The target is UPF0310 protein KC708_14295 from an Anaerolineae bacterium.

Target sequence: MSRYWIGIASSNHVAIGVEGGFCQLGHGKHTPVMRLKPDDWLIYYAPRTQLKGGDKVQSFVAIGQILEGEPYQHAQTEQFTPWRRDVNYLDAETAPIRPLLHILNCIHDPQHWGMQFRRSLFEIDQHDFEIIADAMNVSEAVEPQAG

Starting minibinder: MRRERREERMFERYMAFLRRIYERIRRANGERRESLRRSFRALVAFLLSKAKSDRERRRFLAALAAIRR

Structure prediction before any mutation:
């Protein structure tokens, strides 16, 4: 059974992964990408455009399904060889988080919601996944085909 | 102006989002249906709190009634 995840990265970083069809988590660490399995769903939340500085985004910015294969390393630069998994990203709209703060089960305290999003990756339930997919206008693409 | 066009696009997106949740309510039963109804009401309350005038409020309520039809 597929699991649902929220990953956290800057929107500029997420855009690189969407363009390349891969994900990186925790600044390229192995452990977070090992938790993802084929057919799992990954939603990216971006607090800002850049890791340090930049503009506020506070939105869900990408959604995709983890493809077959094992995690692998890629030499992004001579000094940075992050771990990746391949992802089939959907053509999705960005969705601000603020309208969803009192709707998402994963947010226990809407007044201090930002603390939870300081993690690199966490699992969510089907309710949260469906709500976010609807907000991103991809609910039809994530539903099983009936006929 | 640009601001007015952005606000209109955002309104249309939120109404489309509410419609999608409403359709899920219609198909759901039991606890799932009740949970979706709470989500729908929470989103409606949030959007009403952002209305800047009685005209915007009335427009939103009219569009909401059309969804519930």
């Amino acid at each position: 059974m597929s699991r649902y995840w929220i990953g956290i990265a800057s929107s500029n970083h997420v855009a690189i992964g969407v363009e390349g069809g891969f994900c990186q988590l925790g600044h390229g660490k192995h452990t977070p990408v090992m938790r993802l399995k084929p057919d799992d769903w990954l939603i990216y939340y971006a607090p800002r455009t850049q890791l340090k500085g930049g503009d506020k985004v506070q939105s869900f910015v990408a959604i995709g399904q983890i493809l077959e294969g094992e995690p692998y390393q890629h030499a992004q630069t001579e000094q940075f060889t992050p771990w990746r998994r391949d992802v089939n990203y959907l053509d999705a709209e960005t969705a601000p988080i603020r309208p969803l703060l009192h709707i998402l089960n994963c947010i226990h305290d809407p007044q201090h919601w930002g603390m939870q999003f300081r993690r690199s990756l966490f699992e969510i339930d089907q309710h949260d996944f469906e709500i976010i997919a609807d907000a991103m206008n991809v609910s039809e693409a994530v539903e099983p085909q009936a006929g | 102006m640009r601001r007015e066009r952005r606000e209109e696009r955002m309104f249309e997106r939120y109404m489309a989002f509410l419609r999608r949740i409403y359709e899920r309510i219609r198909r759901a039963n039991g606890e799932r249906r009740e949970s979706l109804r709470r989500s729908f009401r929470a989103l409606v309350a949030f959007l009403l709190s952002k209305a800047k005038s009685d005209r915007e409020r009335r427009r939103f309520l009219a569009a909401l009634a059309a969804i519930r039809r």

Every structure and binding outcome here is computed, and none has been measured.

## Design 1

On the binder's second helix, S39 rests against target I103, and F46 against target R98 and P99. Is S39→I + F46→P a good or bad idea?

A bad one: predicted binding falls far below that of the parent, meaning the best design so far. No reliable pose emerges. Proline may disrupt the helix, though neither swap is tested alone.

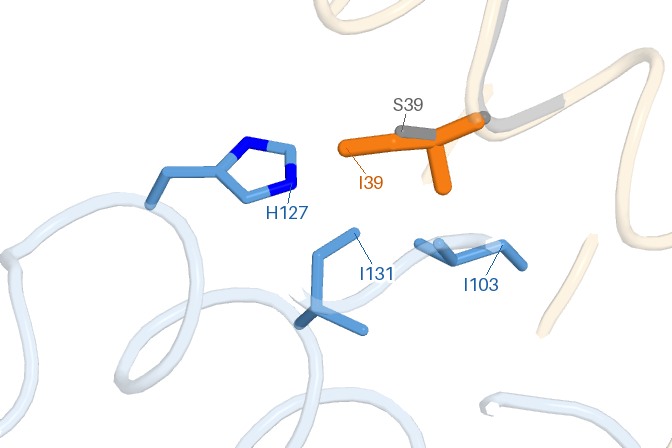
S39→I on the parent's pose, with the old side chain gray, the new one orange, and target I103, H127 and I131 blue. Only one of the repeated predictions is pictured each time, with dashes for its possible hydrogen bonds; only those that persist from model to model count as bonds in the text.

## Design 2

R13, on the binder's first helix, forms a salt bridge with target E93 and a hydrogen bond to the target's T94 backbone. What happens with R13→G?

Predicted binding gets much weaker, and the binder's placement becomes uncertain. Glycine has no side chain to make either link and may also loosen the helix.

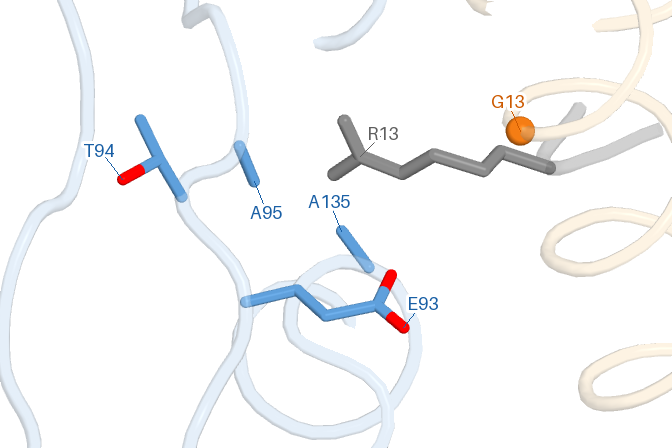
R13→G beside target E93, T94, A95 and A135.

## Design 3

Binder L36, on the second helix, has no stable target contact. Is the binder worse after L36→E?

No, it is predicted to bind about the same, and the parent stays. The pose shifts, but glutamate finds no lasting partner either, which may explain the indifference.

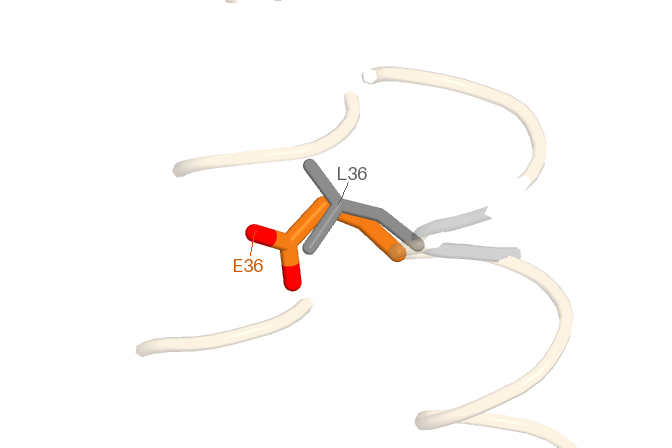
L36→E, with the parent overlaid on the new pose and no target residue nearby.

## Design 4

Binder F46 lies against target R98 and P99. Should F46→Y count as a gain of binding?

Yes, predicted binding improves, and the swap is kept. Tyrosine touches the same residues, preserving the aromatic packing while adding a hydroxyl. The contacts alone do not explain the gain.

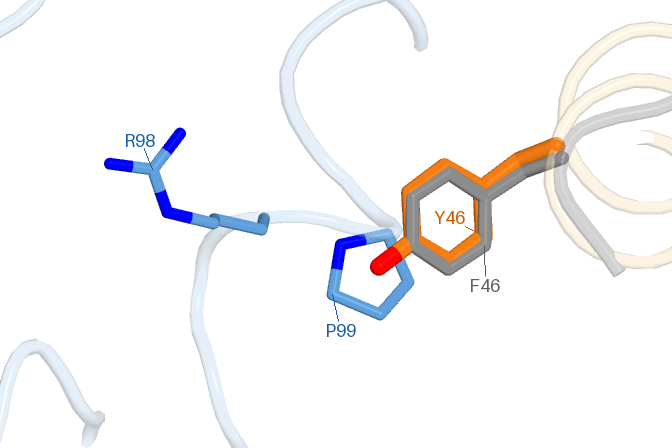
F46→Y beside target R98 and P99.

## Design 5

Binder S39 sits against target I103. How does S39→D affect recognition of the target?

Predicted recognition suffers. The binder adopts a different pose, where the aspartate touches and hydrogen-bonds to target H102. In this parent, a negative charge may be hard to accommodate beside hydrophobic I103.

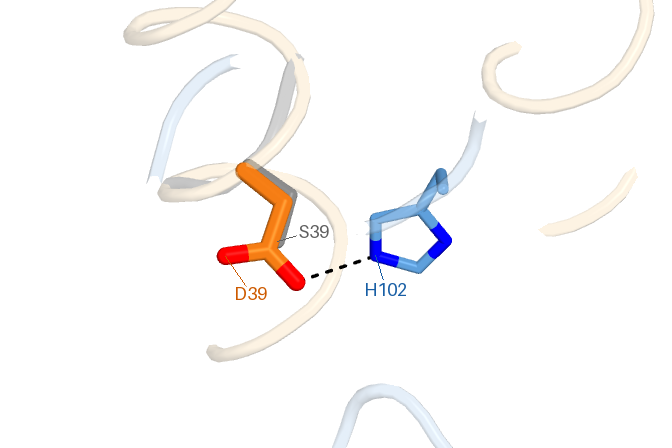
S39→D near target H102, with the parent overlaid on the new pose.

## Design 6

Neither E31 nor L47, both on the binder's second helix, consistently touches the target. Is E31→A + L47→F a good or bad idea?

A good one: predicted affinity rises, and both swaps carry forward. Neither new residue makes steady contact. Elsewhere, binder I21 now meets target D134 and binder L43 meets target P99 and I103, while binder A42 eases off I103. The benefit may come from how the helices settle, and cannot be assigned to either swap.

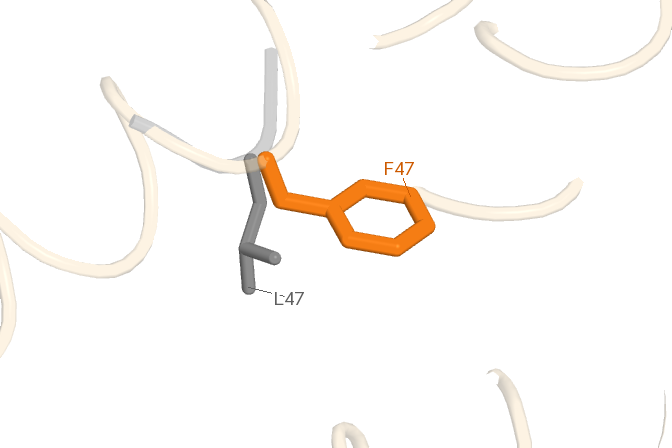
L47→F, with no target residue close enough to show.

## Design 7

Binder S39 contacts target I103, while L64, on the binder's third helix, has no regular target partner. What happens with S39→D + L64→V?

Modelled binding weakens sharply, leaving no dependable pose. The aspartate is a suspect, given its earlier result, but valine's poor fit in helices could contribute.

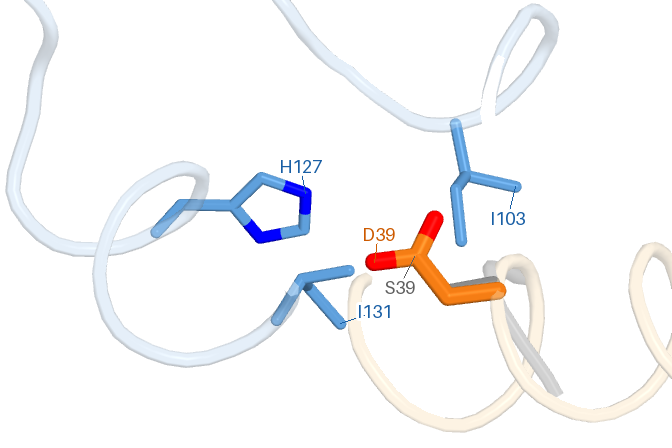
S39→D on the parent's pose, near target I103, H127 and I131.

## Design 8

Binder R20, on the first helix, hydrogen-bonds to target N137 and the D134 backbone, and binder S39 touches target I103. Is the binder worse after R20→H + S39→E?

Yes, it is predicted to bind far worse and cannot be placed reliably. Histidine may be too short for arginine's bonds, and glutamate brings charge to a hydrophobic spot. Either could be responsible.

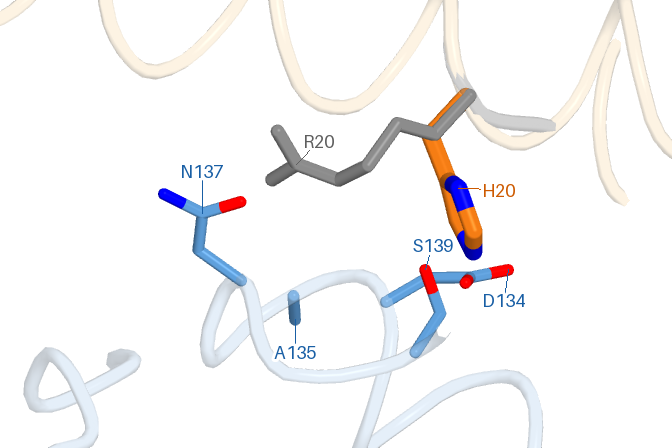
R20→H on the parent's pose, near target D134, A135, N137 and S139.

## Design 9

Binder S35, on the second helix, only grazes target H127. Does S35→A count as a gain of binding?

No, it brings a large predicted loss. Alanine grazes H127 too, so the contacts offer no explanation.

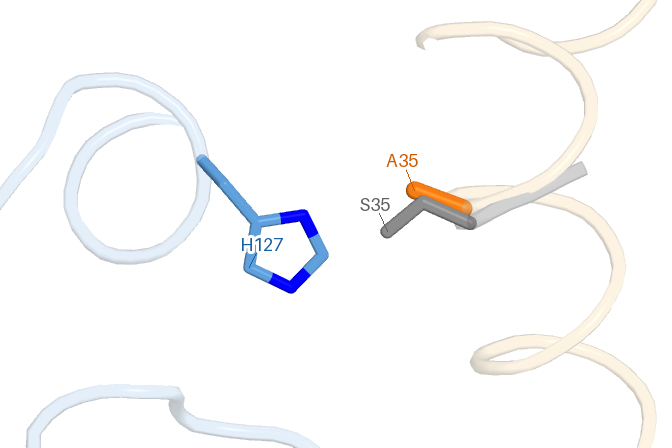
S35→A beside target H127.

## Design 10

Binder R32 forms a salt bridge with target E130, and binder Y46 leans on target R98 and P99. What does R32→Q + Y46→V do to recognition?

Predicted recognition suffers badly, with no trustworthy pose. Glutamine lacks the charge for a salt bridge and valine lacks the ring's broad surface, so both may contribute.

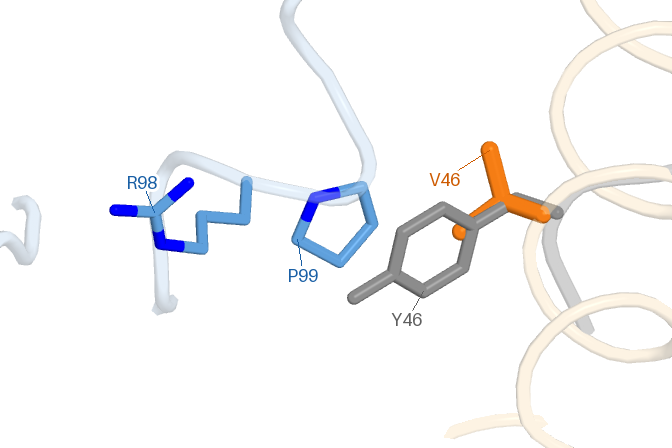
Y46→V on the parent's pose, near target R98 and P99.

## Design 11

Binder S39 still touches target I103 in the parent carrying A31, Y46 and F47. Is S39→D alone a good or bad idea here?

A bad one: predicted binding drops steeply, and no convincing pose is found. Aspartate thus does harm without the L64 swap, perhaps because its charge goes uncompensated near the target's isoleucine.

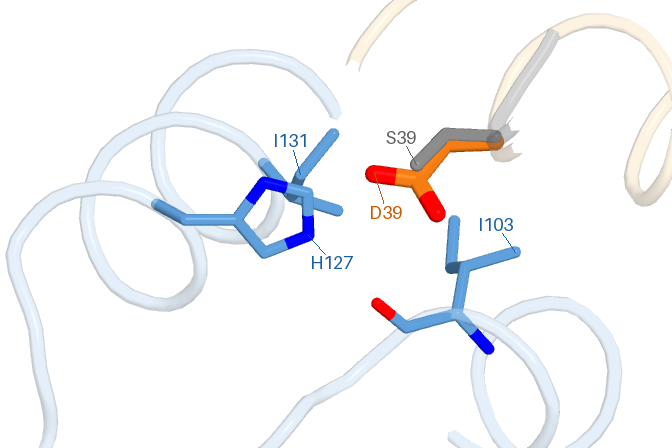
S39→D on the parent's pose, beside target I103, H127 and I131.

## Design 12

Binder S35 brushes target H127, and binder S39, one helical turn along, meets target I103. What happens with S35→R + S39→D?

Predicted binding improves greatly, and this becomes the parent. Binder R35 hydrogen-bonds to target N105, H127 and the I103 backbone. Binder D39 rests against I103, and binder R32 gains a hydrogen bond to H127.

Only the arginine separates this design from the previous one, so it accounts for the turnaround. It reaches partners that serine cannot, and its positive charge may also offset the nearby aspartate. Whether the aspartate itself helps is untested.

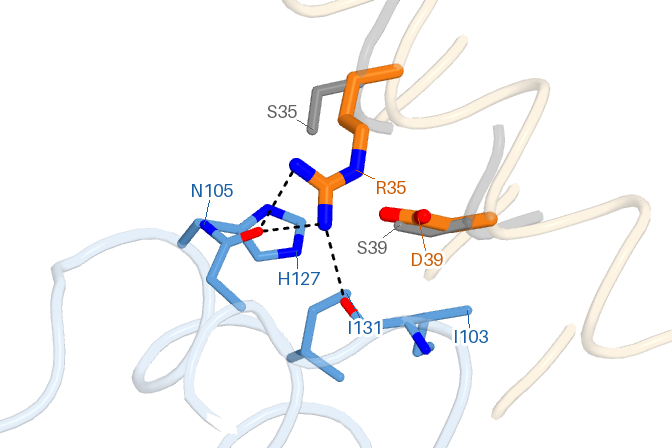
S35→R + S39→D among target I103, N105, H127 and I131.

## Design 13

Binder R13 pairs with target E93, while binder R32 pairs with target E130 and hydrogen-bonds to target H127. Is the binder worse after R13→I + R32→K?

Yes, it is expected to bind worse. Isoleucine hardly reaches E93, and lysine keeps the E130 salt bridge but drops the H127 bond. Binder R35 also loses its bond to H127 as binder D39 gains one, and binder Y14 leaves target P99. Lost polar links probably matter, though the blame cannot be divided.

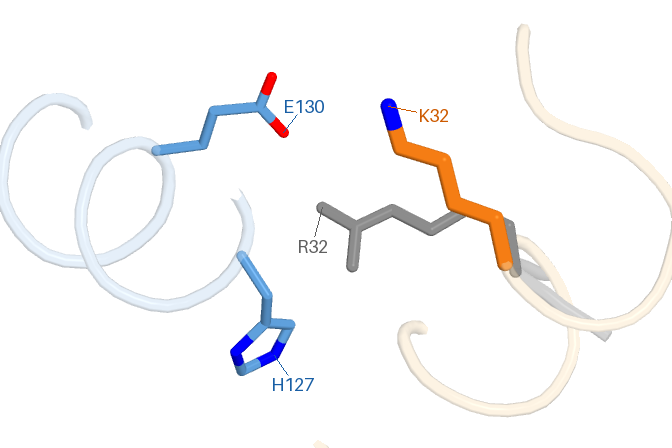
R32→K beside target H127 and E130.

## Design 14

Binder F17, on the first helix, nestles against target L100, D134 and A135. Should F17→L be considered a gain of binding?

No, predicted binding falls a long way. Leucine retains only D134, which binder I21 stops touching, although binder D39 gains a hydrogen bond to target H127. The smaller side chain probably leaves this largely hydrophobic patch underfilled.

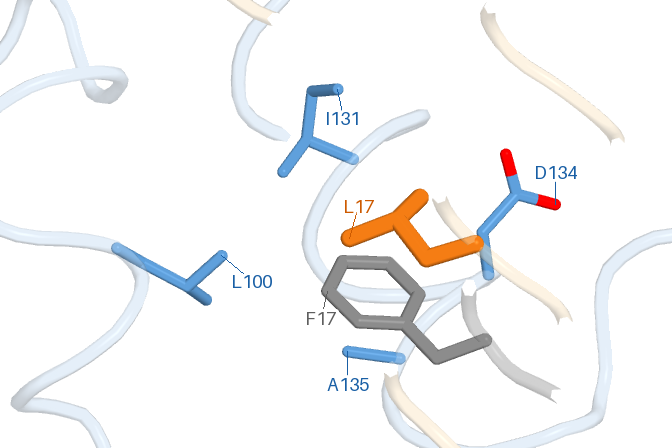
F17→L among target L100, I131, D134 and A135.

## Design 15

Binder R35 hydrogen-bonds to target N105, H127 and the I103 backbone. How does R35→Q affect recognition?

Modelled recognition suffers severely, and the pose becomes uncertain. Glutamine can form hydrogen bonds, but it is shorter and neutral, which suggests that arginine's reach, charge or both matter here.

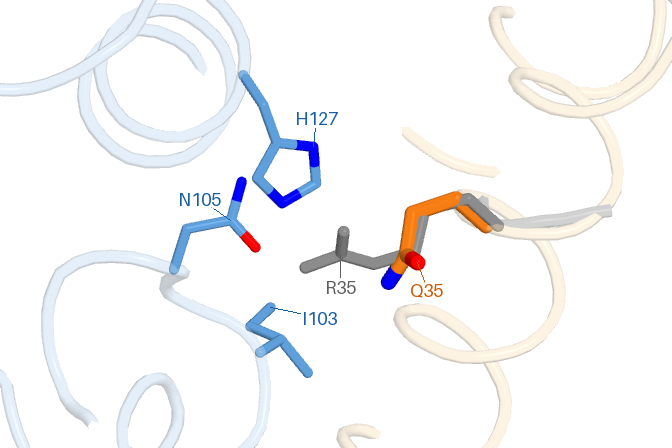
R35→Q on the parent's pose, near target I103, N105 and H127.

## Design 16

Binder A42, on the second helix, makes only glancing contact with target I103. Is A42→K a good or bad idea?

A good one: predicted affinity rises, and the swap joins the parent. Lysine lies against target H102 and I103 and hydrogen-bonds to the H102 backbone. Its long carbon chain and terminal amine seem to span a gap that alanine leaves open.

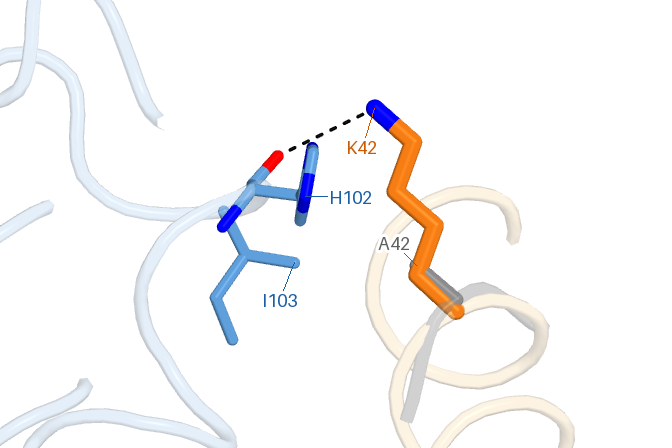
A42→K beside target H102 and I103.

## Design 17

Binder L43 fits against target P99 and I103. What happens if we go with L43→M?

Predicted binding gets much weaker. Methionine keeps both partners and adds target L100, so the contacts do not account for the loss. Leucine's branched, less flexible shape may simply fit better.

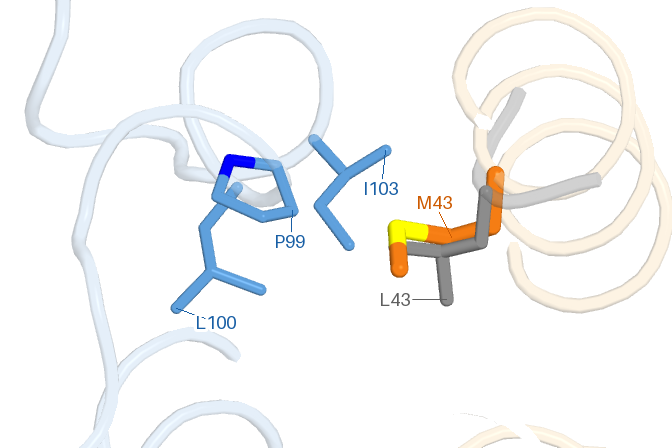
L43→M among target P99, L100 and I103.

## Design 18

Binder R13 forms a salt bridge with target E93, and binder D39 touches target I103. Is the binder worse after R13→T + D39→L?

Yes, it is predicted to bind far worse, with no settled pose. Threonine cannot make the salt bridge, and leucine may crowd its site or remove a charge partner for binder R35. The two effects cannot be separated.

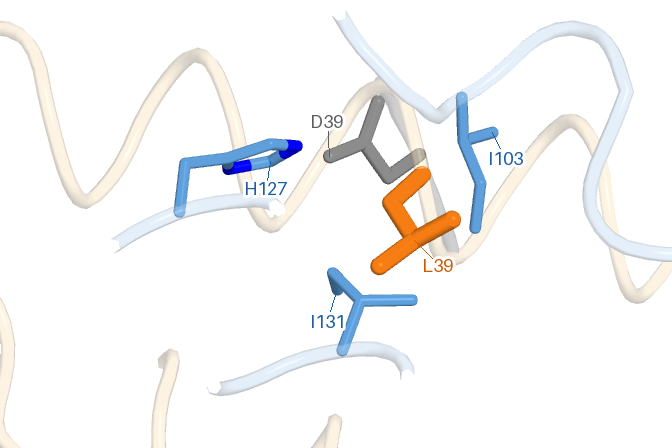
D39→L on the parent's pose, near target I103, H127 and I131.

## Design 19

Binder R24, on the first helix, forms salt bridges with target E130, D134 and E143, while binder K42 engages target H102 and I103. Does R24→K + K42→Q count as a gain of binding?

No, it is predicted to lose binding. Lysine bridges only to D134, and glutamine keeps I103 but loses H102. Binder D39 replaces binder R32 in bonding to target H127, and binder F47 reaches target P99. These additions apparently fail to offset the losses, and either swap could be at fault.

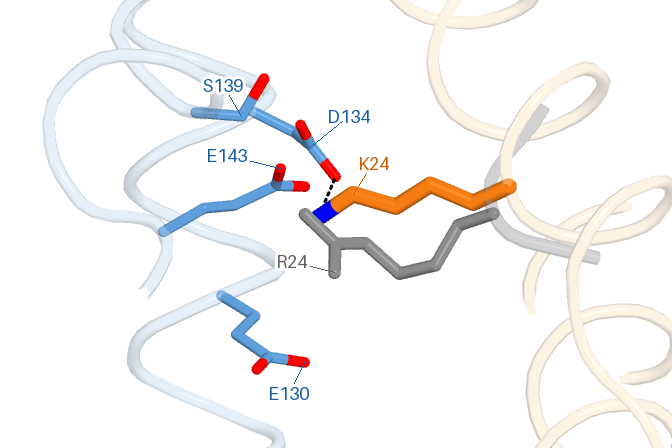
R24→K among target E130, D134, S139 and E143.

## The resulting binder

The best overall is design 16, which carries E31→A + S35→R + S39→D + A42→K + F46→Y + L47→F. Its interface is confidently modelled, and it is predicted to bind far better than the start.

Final sequence: MRRERREERMFERYMAFLRRIYERIRRANGARRERLRRDFRKLVAYFLSKAKSDRERRRFLAALAAIRR

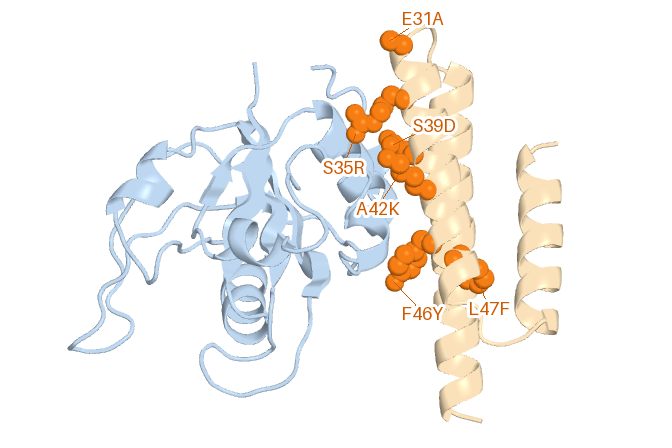
The final complex, with the target pale blue, the binder pale orange and the changed side chains as orange spheres.

## What does this target want from a binder?

The predictions favor hydrophobic packing flanked by long, positively charged side chains on the binder's first two helices. For packing, they prefer phenylalanine at 17 against target L100 and A135, leucine at 43 against target P99 and I103, and tyrosine at 46 against target R98 and P99. Binder A31 and F47 help as a pair, apparently indirectly.

For polar contacts, they favor arginine at 35 and lysine at 42, both reaching backbone in the target's H102–N105 loop. Binder arginines at 13, 20, 24 and 32 engage target E93, E130, D134, N137 and E143, although 20, 24 and 32 are tested only in paired swaps.

The predictions argue against shrinking binder F17, putting methionine at 43, or giving up arginine at 13 or 35, and probably against losing the ring at 46. They also disfavor aspartate at 39 unless arginine at 35 accompanies it.